# A minibinder for an HSP90-like ATPase domain

The target was a histidine kinase/HSP90-like ATPase domain-containing protein from a Clostridiales bacterium, or possibly one domain of it: MKNRSEIRMPAGAGNILPLRLFFSGMATRAGLDVDDIEDVKAAVSEACVLLMAGAGGGELRITVESGDGLWAECAVEGYEEETFDADAAGMSRIILEALADEADFFDRDGKTERLSFKFRTRV

The starting design was a 73-residue minibinder: MKKLSKEEREVIKEVIRLFSSGRYDEIMDIIDEYEEEADKDDDEESKSLKKLIKKFKKYIKNNFPKRIELYAV

The site was helical. Target M91, I94, I95, A98 and L99 formed a hydrophobic patch, covered by the binder's N-terminal loop and helices 1 and 3. Two target acids, D39 and E46, paired with basic residues from binder helices 1 and 4, respectively. Helix 4 and its tail also reached target I16, L17, R20, A42, S45 and V49.

All structures and binding effects described here were computed rather than measured. Each design was made from, and compared with, the best one so far, called the incumbent. Replacements always refer to the binder.

## 1. N62K + V73Q

Binder N62, in helix 3, had no stable target contact, while the terminal V73 lay against target L17 and made a backbone hydrogen bond to R20. Predicted binding was essentially unchanged, and the starting design remained the incumbent. K62 only grazed target D85, and Q73 kept the L17 contact without the hydrogen bond, which may have contributed little.

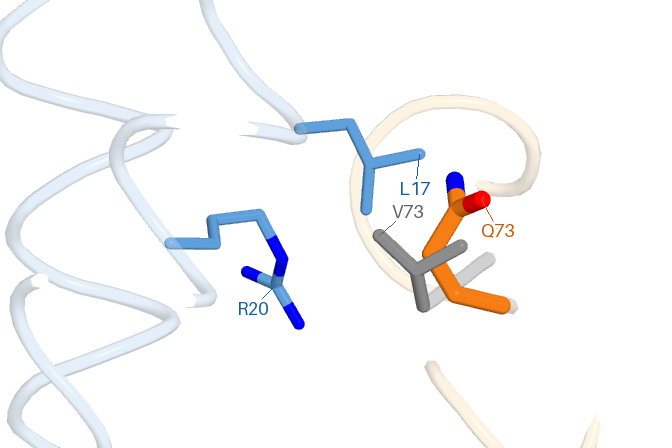
V73Q beside target L17 and R20, with the old side chain gray, the new one orange and target residues blue. Throughout, dashed lines are the polar contacts of just the one model drawn; only those that persist from model to model count as bonds in the text.

## 2. L4K + R9Q

Binder L4, in the N-terminal loop, rested on target I94, E97 and A98; R9, in helix 1, touched A98 and hydrogen-bonded to its backbone. The pair was computed to be unfavorable. K4 scarcely reached I94, Q9 touched A98 without the hydrogen bond, and binder K13 lost its salt bridge to target D39. Lysine probably suited the nonpolar patch poorly, though its effect was not isolated.

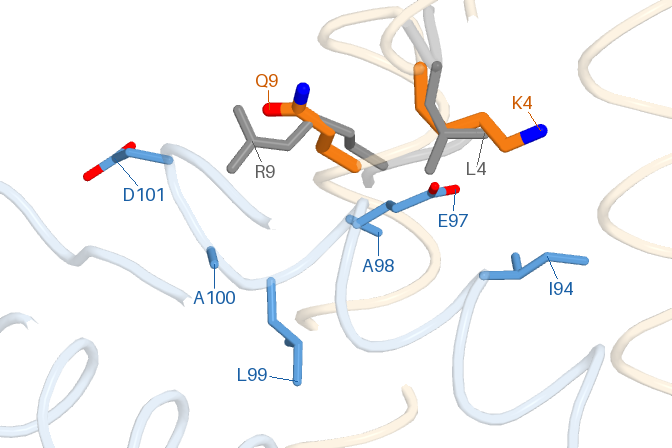
L4K + R9Q with target I94, E97, A98 and neighboring residues.

## 3. L4F + F56E

Binder L4 covered target I94, E97 and A98, and F56, in helix 3, met target M91 and I95. Predicted binding was greatly reduced. The complex could not be modelled reliably, so no new contacts could be assigned. Burying a carboxylate among hydrophobic side chains would be costly, but the bulkier ring at position 4 may also have interfered.

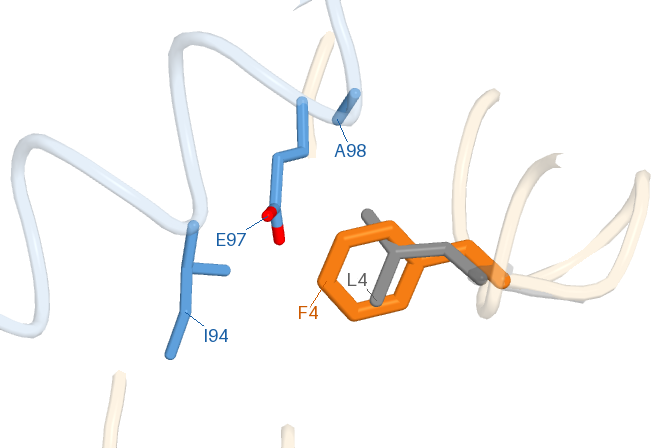
L4F with target I94, E97 and A98.

## 4. L52R + R67G

In binder helix 3, L52 touched target I94. In helix 4, R67 formed a salt bridge with target E46, lay against V49 and hydrogen-bonded to S92. The replacements were computed to be strongly unfavorable. G67 kept none of these contacts, and R52 merely brushed target M91. Both parts of the interface probably suffered, and glycine may also have loosened helix 4.

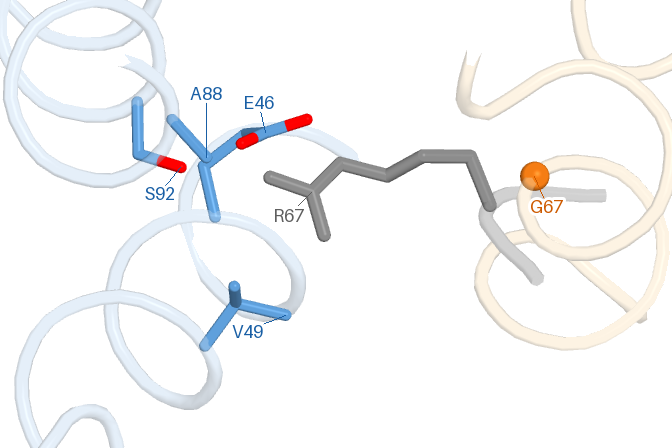
R67G with target E46, V49, A88 and S92.

## 5. R9K + I16V

Both positions lay in binder helix 1, where R9 hydrogen-bonded to the backbone of target A98 and I16 contacted target I95 and L99. Predicted binding was improved, and this design became the incumbent. K9 touched A98 without the hydrogen bond, and V16 lightly met target A42, I95 and L99. Binder Y71 gained contact with target R20, while binder K13 lost its bridge to D39. These contacts did not readily explain the gain.

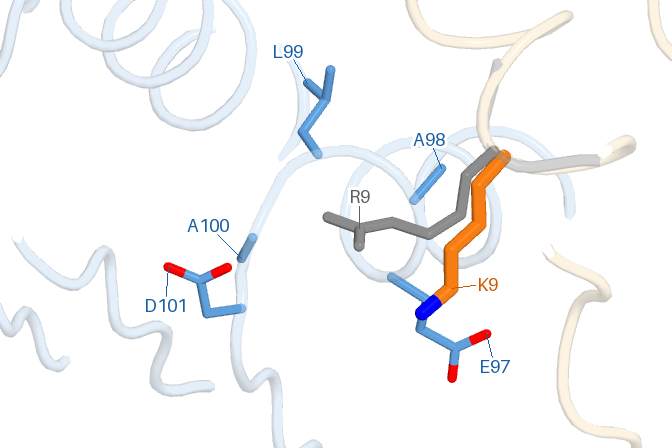
R9K beside the target segment from E97 to D101.

## 6. M28I + Y59F

Binder M28, in helix 2, made no lasting target contact. Y59, in helix 3, hydrogen-bonded to target E46 and lay across A88, M91 and I95. This combination reduced predicted binding. F59 retained the nonpolar contacts but lacked the hydrogen bond, and binder Y71 lost its packing against target R20. The cost could not be assigned to the missing hydroxyl, since a β-branched isoleucine might have disturbed the binder's own fold.

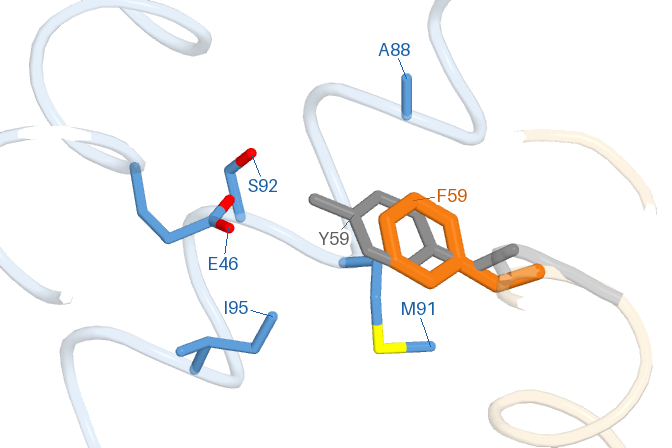
Y59F with target E46, A88, M91, S92 and I95.

## 7. I12T + V16T

In binder helix 1, I12 sat against target I95 and A98, and V16 skimmed A42, I95 and L99. The threonines were computed to be unfavorable. T12 kept the same partners and T16 touched I95, although binder Y59 lost contact with that residue. The likely penalty was placing hydroxyl groups against a surface that could not replace their hydrogen bonds to water.

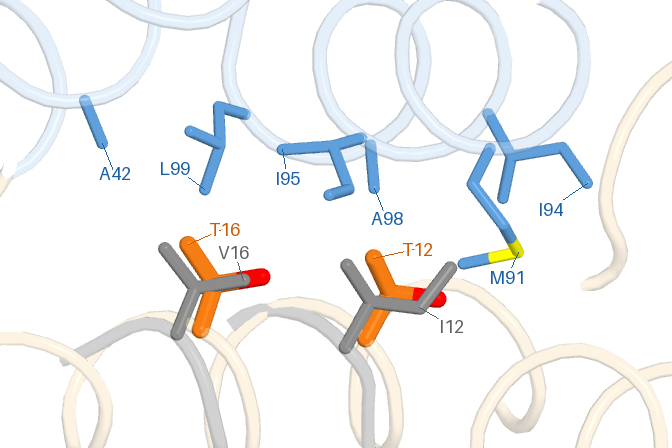
I12T + V16T with target A42, M91, I94, I95, A98 and L99.

## 8. K9Q + R67V

Binder K9 touched target A98, and R67 paired with target E46. Predicted binding was reduced. Q9 still met A98, but V67 made no stable contact, and binder V73 lost its backbone hydrogen bond to target R20. Loss of the E46 salt bridge was the likeliest cause, consistent with design 4.

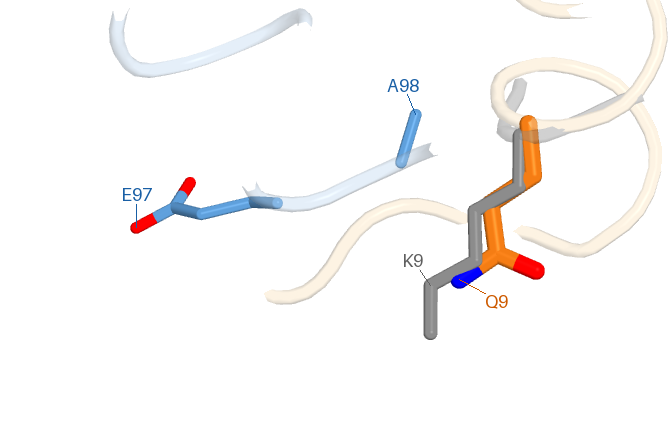
K9Q with target E97 and A98.

## 9. K9A + R17A

Along binder helix 1, K9 met target A98 and R17 formed a salt bridge with target D39. Shortening both to alanine was computed to be unfavorable. A9 preserved the A98 contact, whereas A17 no longer engaged the target. That contrast suggested that the missing ion pair mattered more.

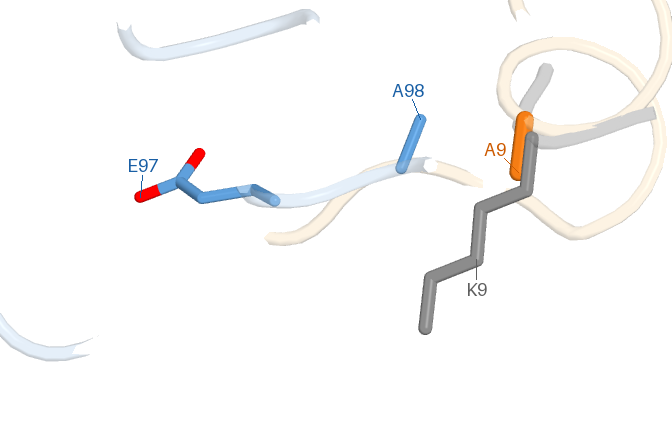
K9A with target E97 and A98.

## 10. E7A + Y59F

Binder E7, in helix 1, had no persistent target partner; Y59 hydrogen-bonded to target E46 and covered A88, M91 and I95. The pair was computed to be favorable and joined R9K + I16V in a new incumbent. F59 kept the nonpolar contacts, binder K13 regained its bridge to target D39, and binder V16 settled against target I95 as F56 lost it.

Alanine may have stabilized helix 1 or removed a charge unhelpful near an acidic site. Since Y59F also appeared in design 6, the opposite outcomes pointed to the accompanying replacements, leaving its own effect uncertain.

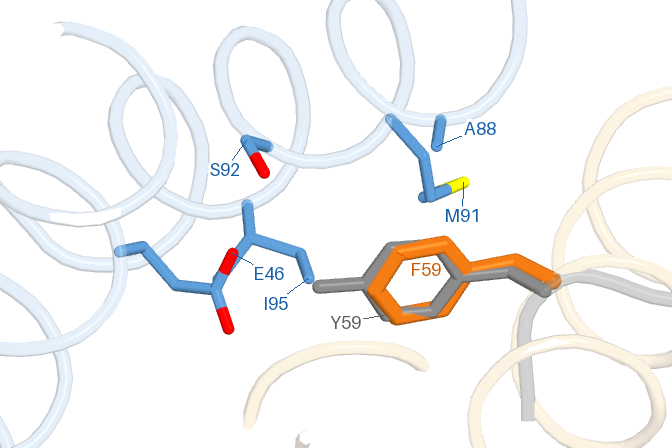
Y59F among target E46, A88, M91, S92 and I95.

## 11. L70F + Y71W

In binder helix 4, L70 touched target I16, while Y71 lay on target A42, S45 and E46 and hydrogen-bonded to E46. With both enlarged, predicted binding was sharply reduced. F70 added contacts with target A13 and V49; W71 kept the hydrogen bond and reached target I95 but left A42 and S45. The larger rings probably fitted less well despite finding new partners.

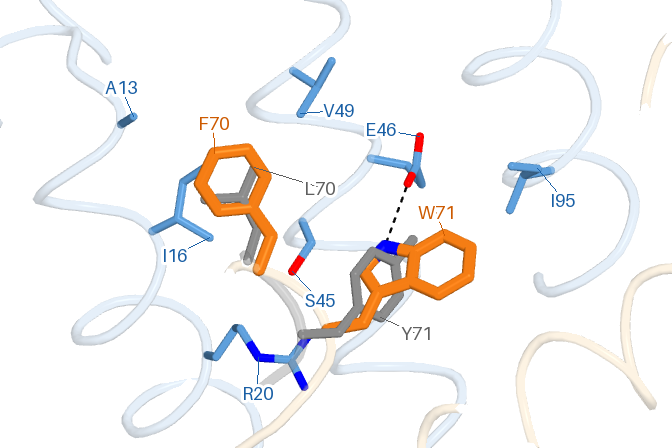
L70F + Y71W with target A13, I16, R20, S45, E46, V49 and I95.

## 12. R67K + L70V

Binder R67 engaged target E46, V49 and S92, and L70 touched target I16 while making backbone hydrogen bonds to R20 and S45. These replacements reduced predicted binding. K67 retained only the E46 salt bridge. V70 contacted I16, S45 and V49 but lost the bond to R20. Positive charge alone may not have substituted for arginine's reach and hydrogen bonding, although valine could have shared the cost.

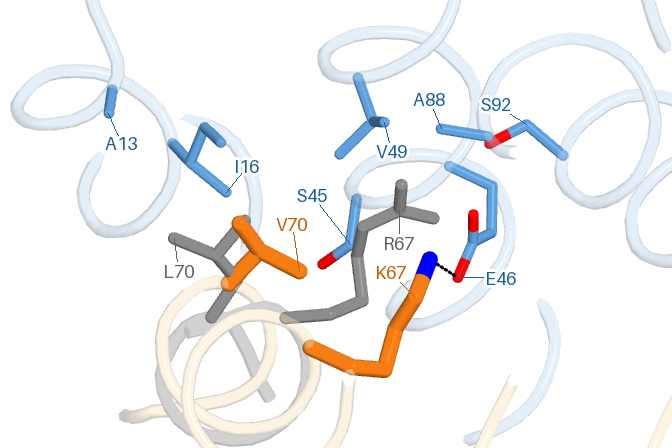
R67K + L70V with target A13, I16, S45, E46, V49, A88 and S92.

## 13. K58R + Y71I

Binder K58, in helix 3, had no regular target contact, whereas Y71 spanned target A42, S45 and E46. The design was computed to be highly unfavorable. R58 found no partner. I71 kept a backbone hydrogen bond to target R20 and still touched E46, but lost A42, S45 and the hydrogen bond to E46. A short, branched side chain apparently could not stand in for the flat phenol ring.

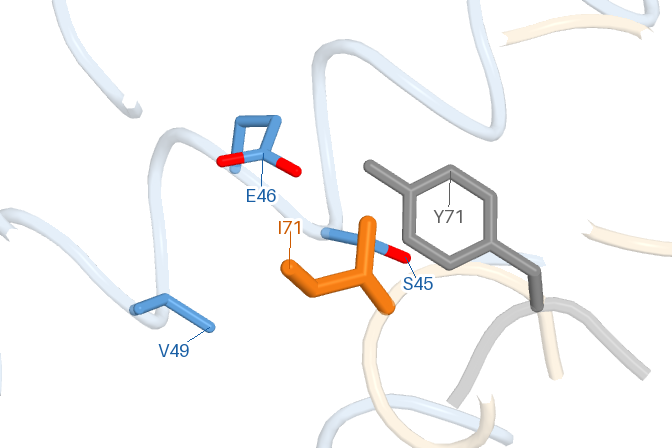
Y71I with target S45, E46 and V49, the old binder superimposed on the new pose.

## 14. I12L + L70H

Binder I12 contacted target I95 and A98; L70 met target I16 and made backbone hydrogen bonds to R20 and S45. Predicted binding was reduced. L12 lost I95, and H70 touched I16 and V49 but gave up the bond to R20. Either the altered branching at position 12 or the more polar ring at 70 could have impaired the fit.

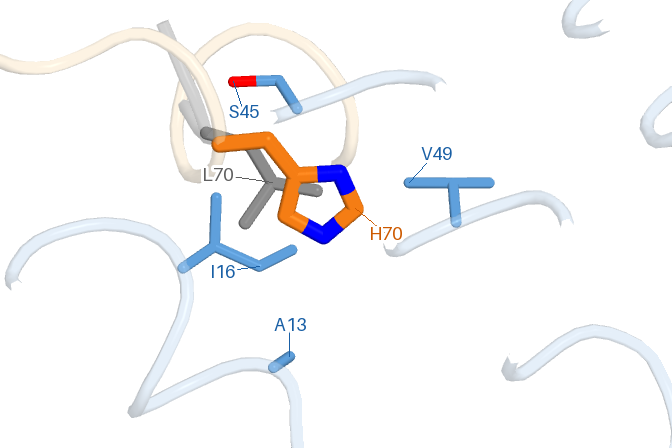
L70H with target A13, I16, S45 and V49.

## 15. R17Y + K55G

Binder R17 lay against target D35 and paired with D39, while K55, in helix 3, grazed target M91. A large reduction in predicted binding followed. Y17 held no contact and binder K13 also lost its bridge to D39, while G55 still brushed M91. Leaving that acid unpaired was probably costly, and glycine may have destabilized helix 3.

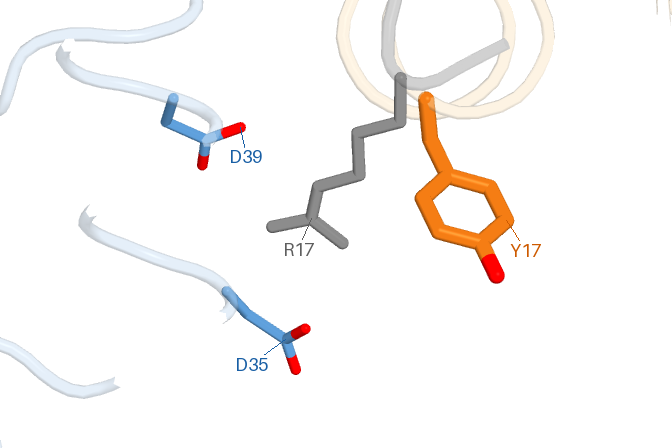
R17Y with target D35 and D39.

## 16. M1R + Y71F

Binder M1, at the N-terminus, rested on target I94, and Y71 hydrogen-bonded to target E46. The combination was computed to be unfavorable. F71 preserved the ring's contacts with target A42, S45 and E46 but not that hydrogen bond, and R1 came close to target R93. Charge repulsion and the missing hydroxyl were both plausible causes.

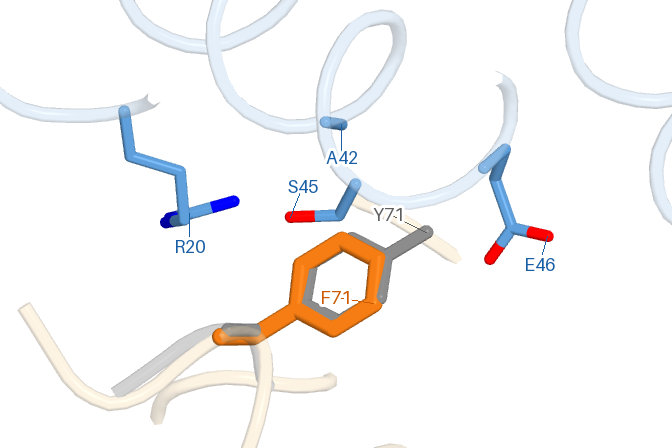
Y71F with target R20, A42, S45 and E46.

## 17. L4T + L52V

Binder L4 and L52 converged on target I94, with L4 also touching E97 and A98. Predicted binding was greatly reduced. Neither T4 nor V52 maintained contact with the target. Both were probably too short to reach I94, even though valine remained hydrophobic.

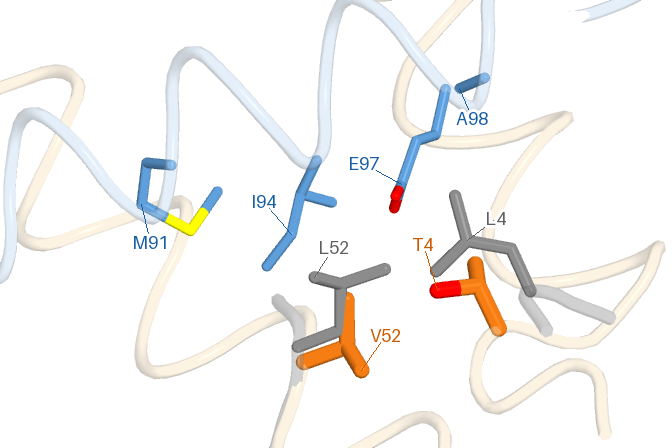
L4T + L52V with target M91, I94, E97 and A98.

## 18. M1I + F56N

Binder M1 touched target I94, and F56 touched target M91. This pair was computed to be strongly unfavorable. I1 only skimmed target R93, while N56 still met M91. As in design 3, a polar side chain at position 56 probably suited the hydrophobic surface poorly, though neither design isolated that effect.

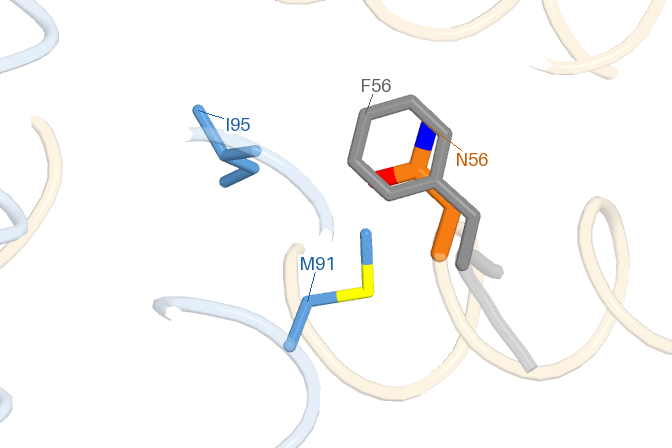
F56N with target M91 and I95.

## What the target wants from a binder

The best design was design 10, carrying E7A + R9K + I16V + Y59F, with predicted binding greatly improved over the start: MKKLSKAEKEVIKEVVRLFSSGRYDEIMDIIDEYEEEADKDDDEESKSLKKLIKKFKKFIKNNFPKRIELYAV

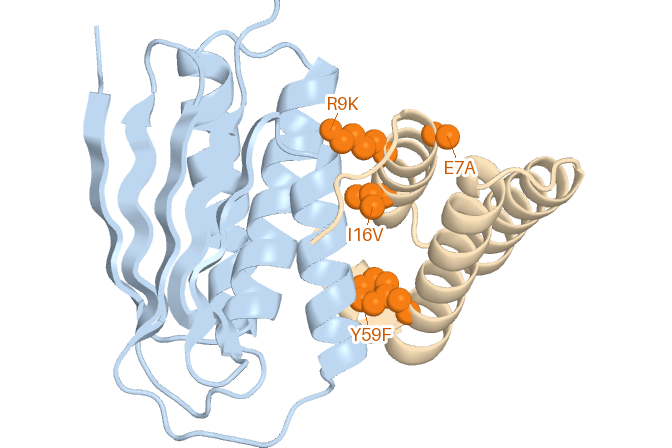
The final complex, with the target pale blue, the binder pale orange and side chains that differ from the start as orange spheres.

Because replacements came in pairs, preferences at single positions remain inferences. Over the target's hydrophobic patch, the predictions favored nonpolar binder residues of suitable reach: L4 and L52 against target I94, I12 and V16 against I95, and F56 and F59 against M91. Designs that put polar or charged residues at binder positions 4, 12, 16, 52 or 56 all had reduced predicted binding.

At the target's acids, the predictions favored basic partners: binder K13 and R17 for D39, and R67 for E46, where arginine also reached V49 and S92. Near the binder's C-terminus, they favored leucine at 70 against target I16, and tyrosine at 71, with its ring on A42 and S45 and its hydroxyl bonded to E46. By contrast, the side-chain hydrogen bonds of binder R9 and Y59 could be given up.

The predictions argued against removing the arginines at 17 and 67, shortening the leucines around target I94, enlarging positions 70 and 71 together and, more tentatively, placing glycine in a helix or positive charge beside target R93.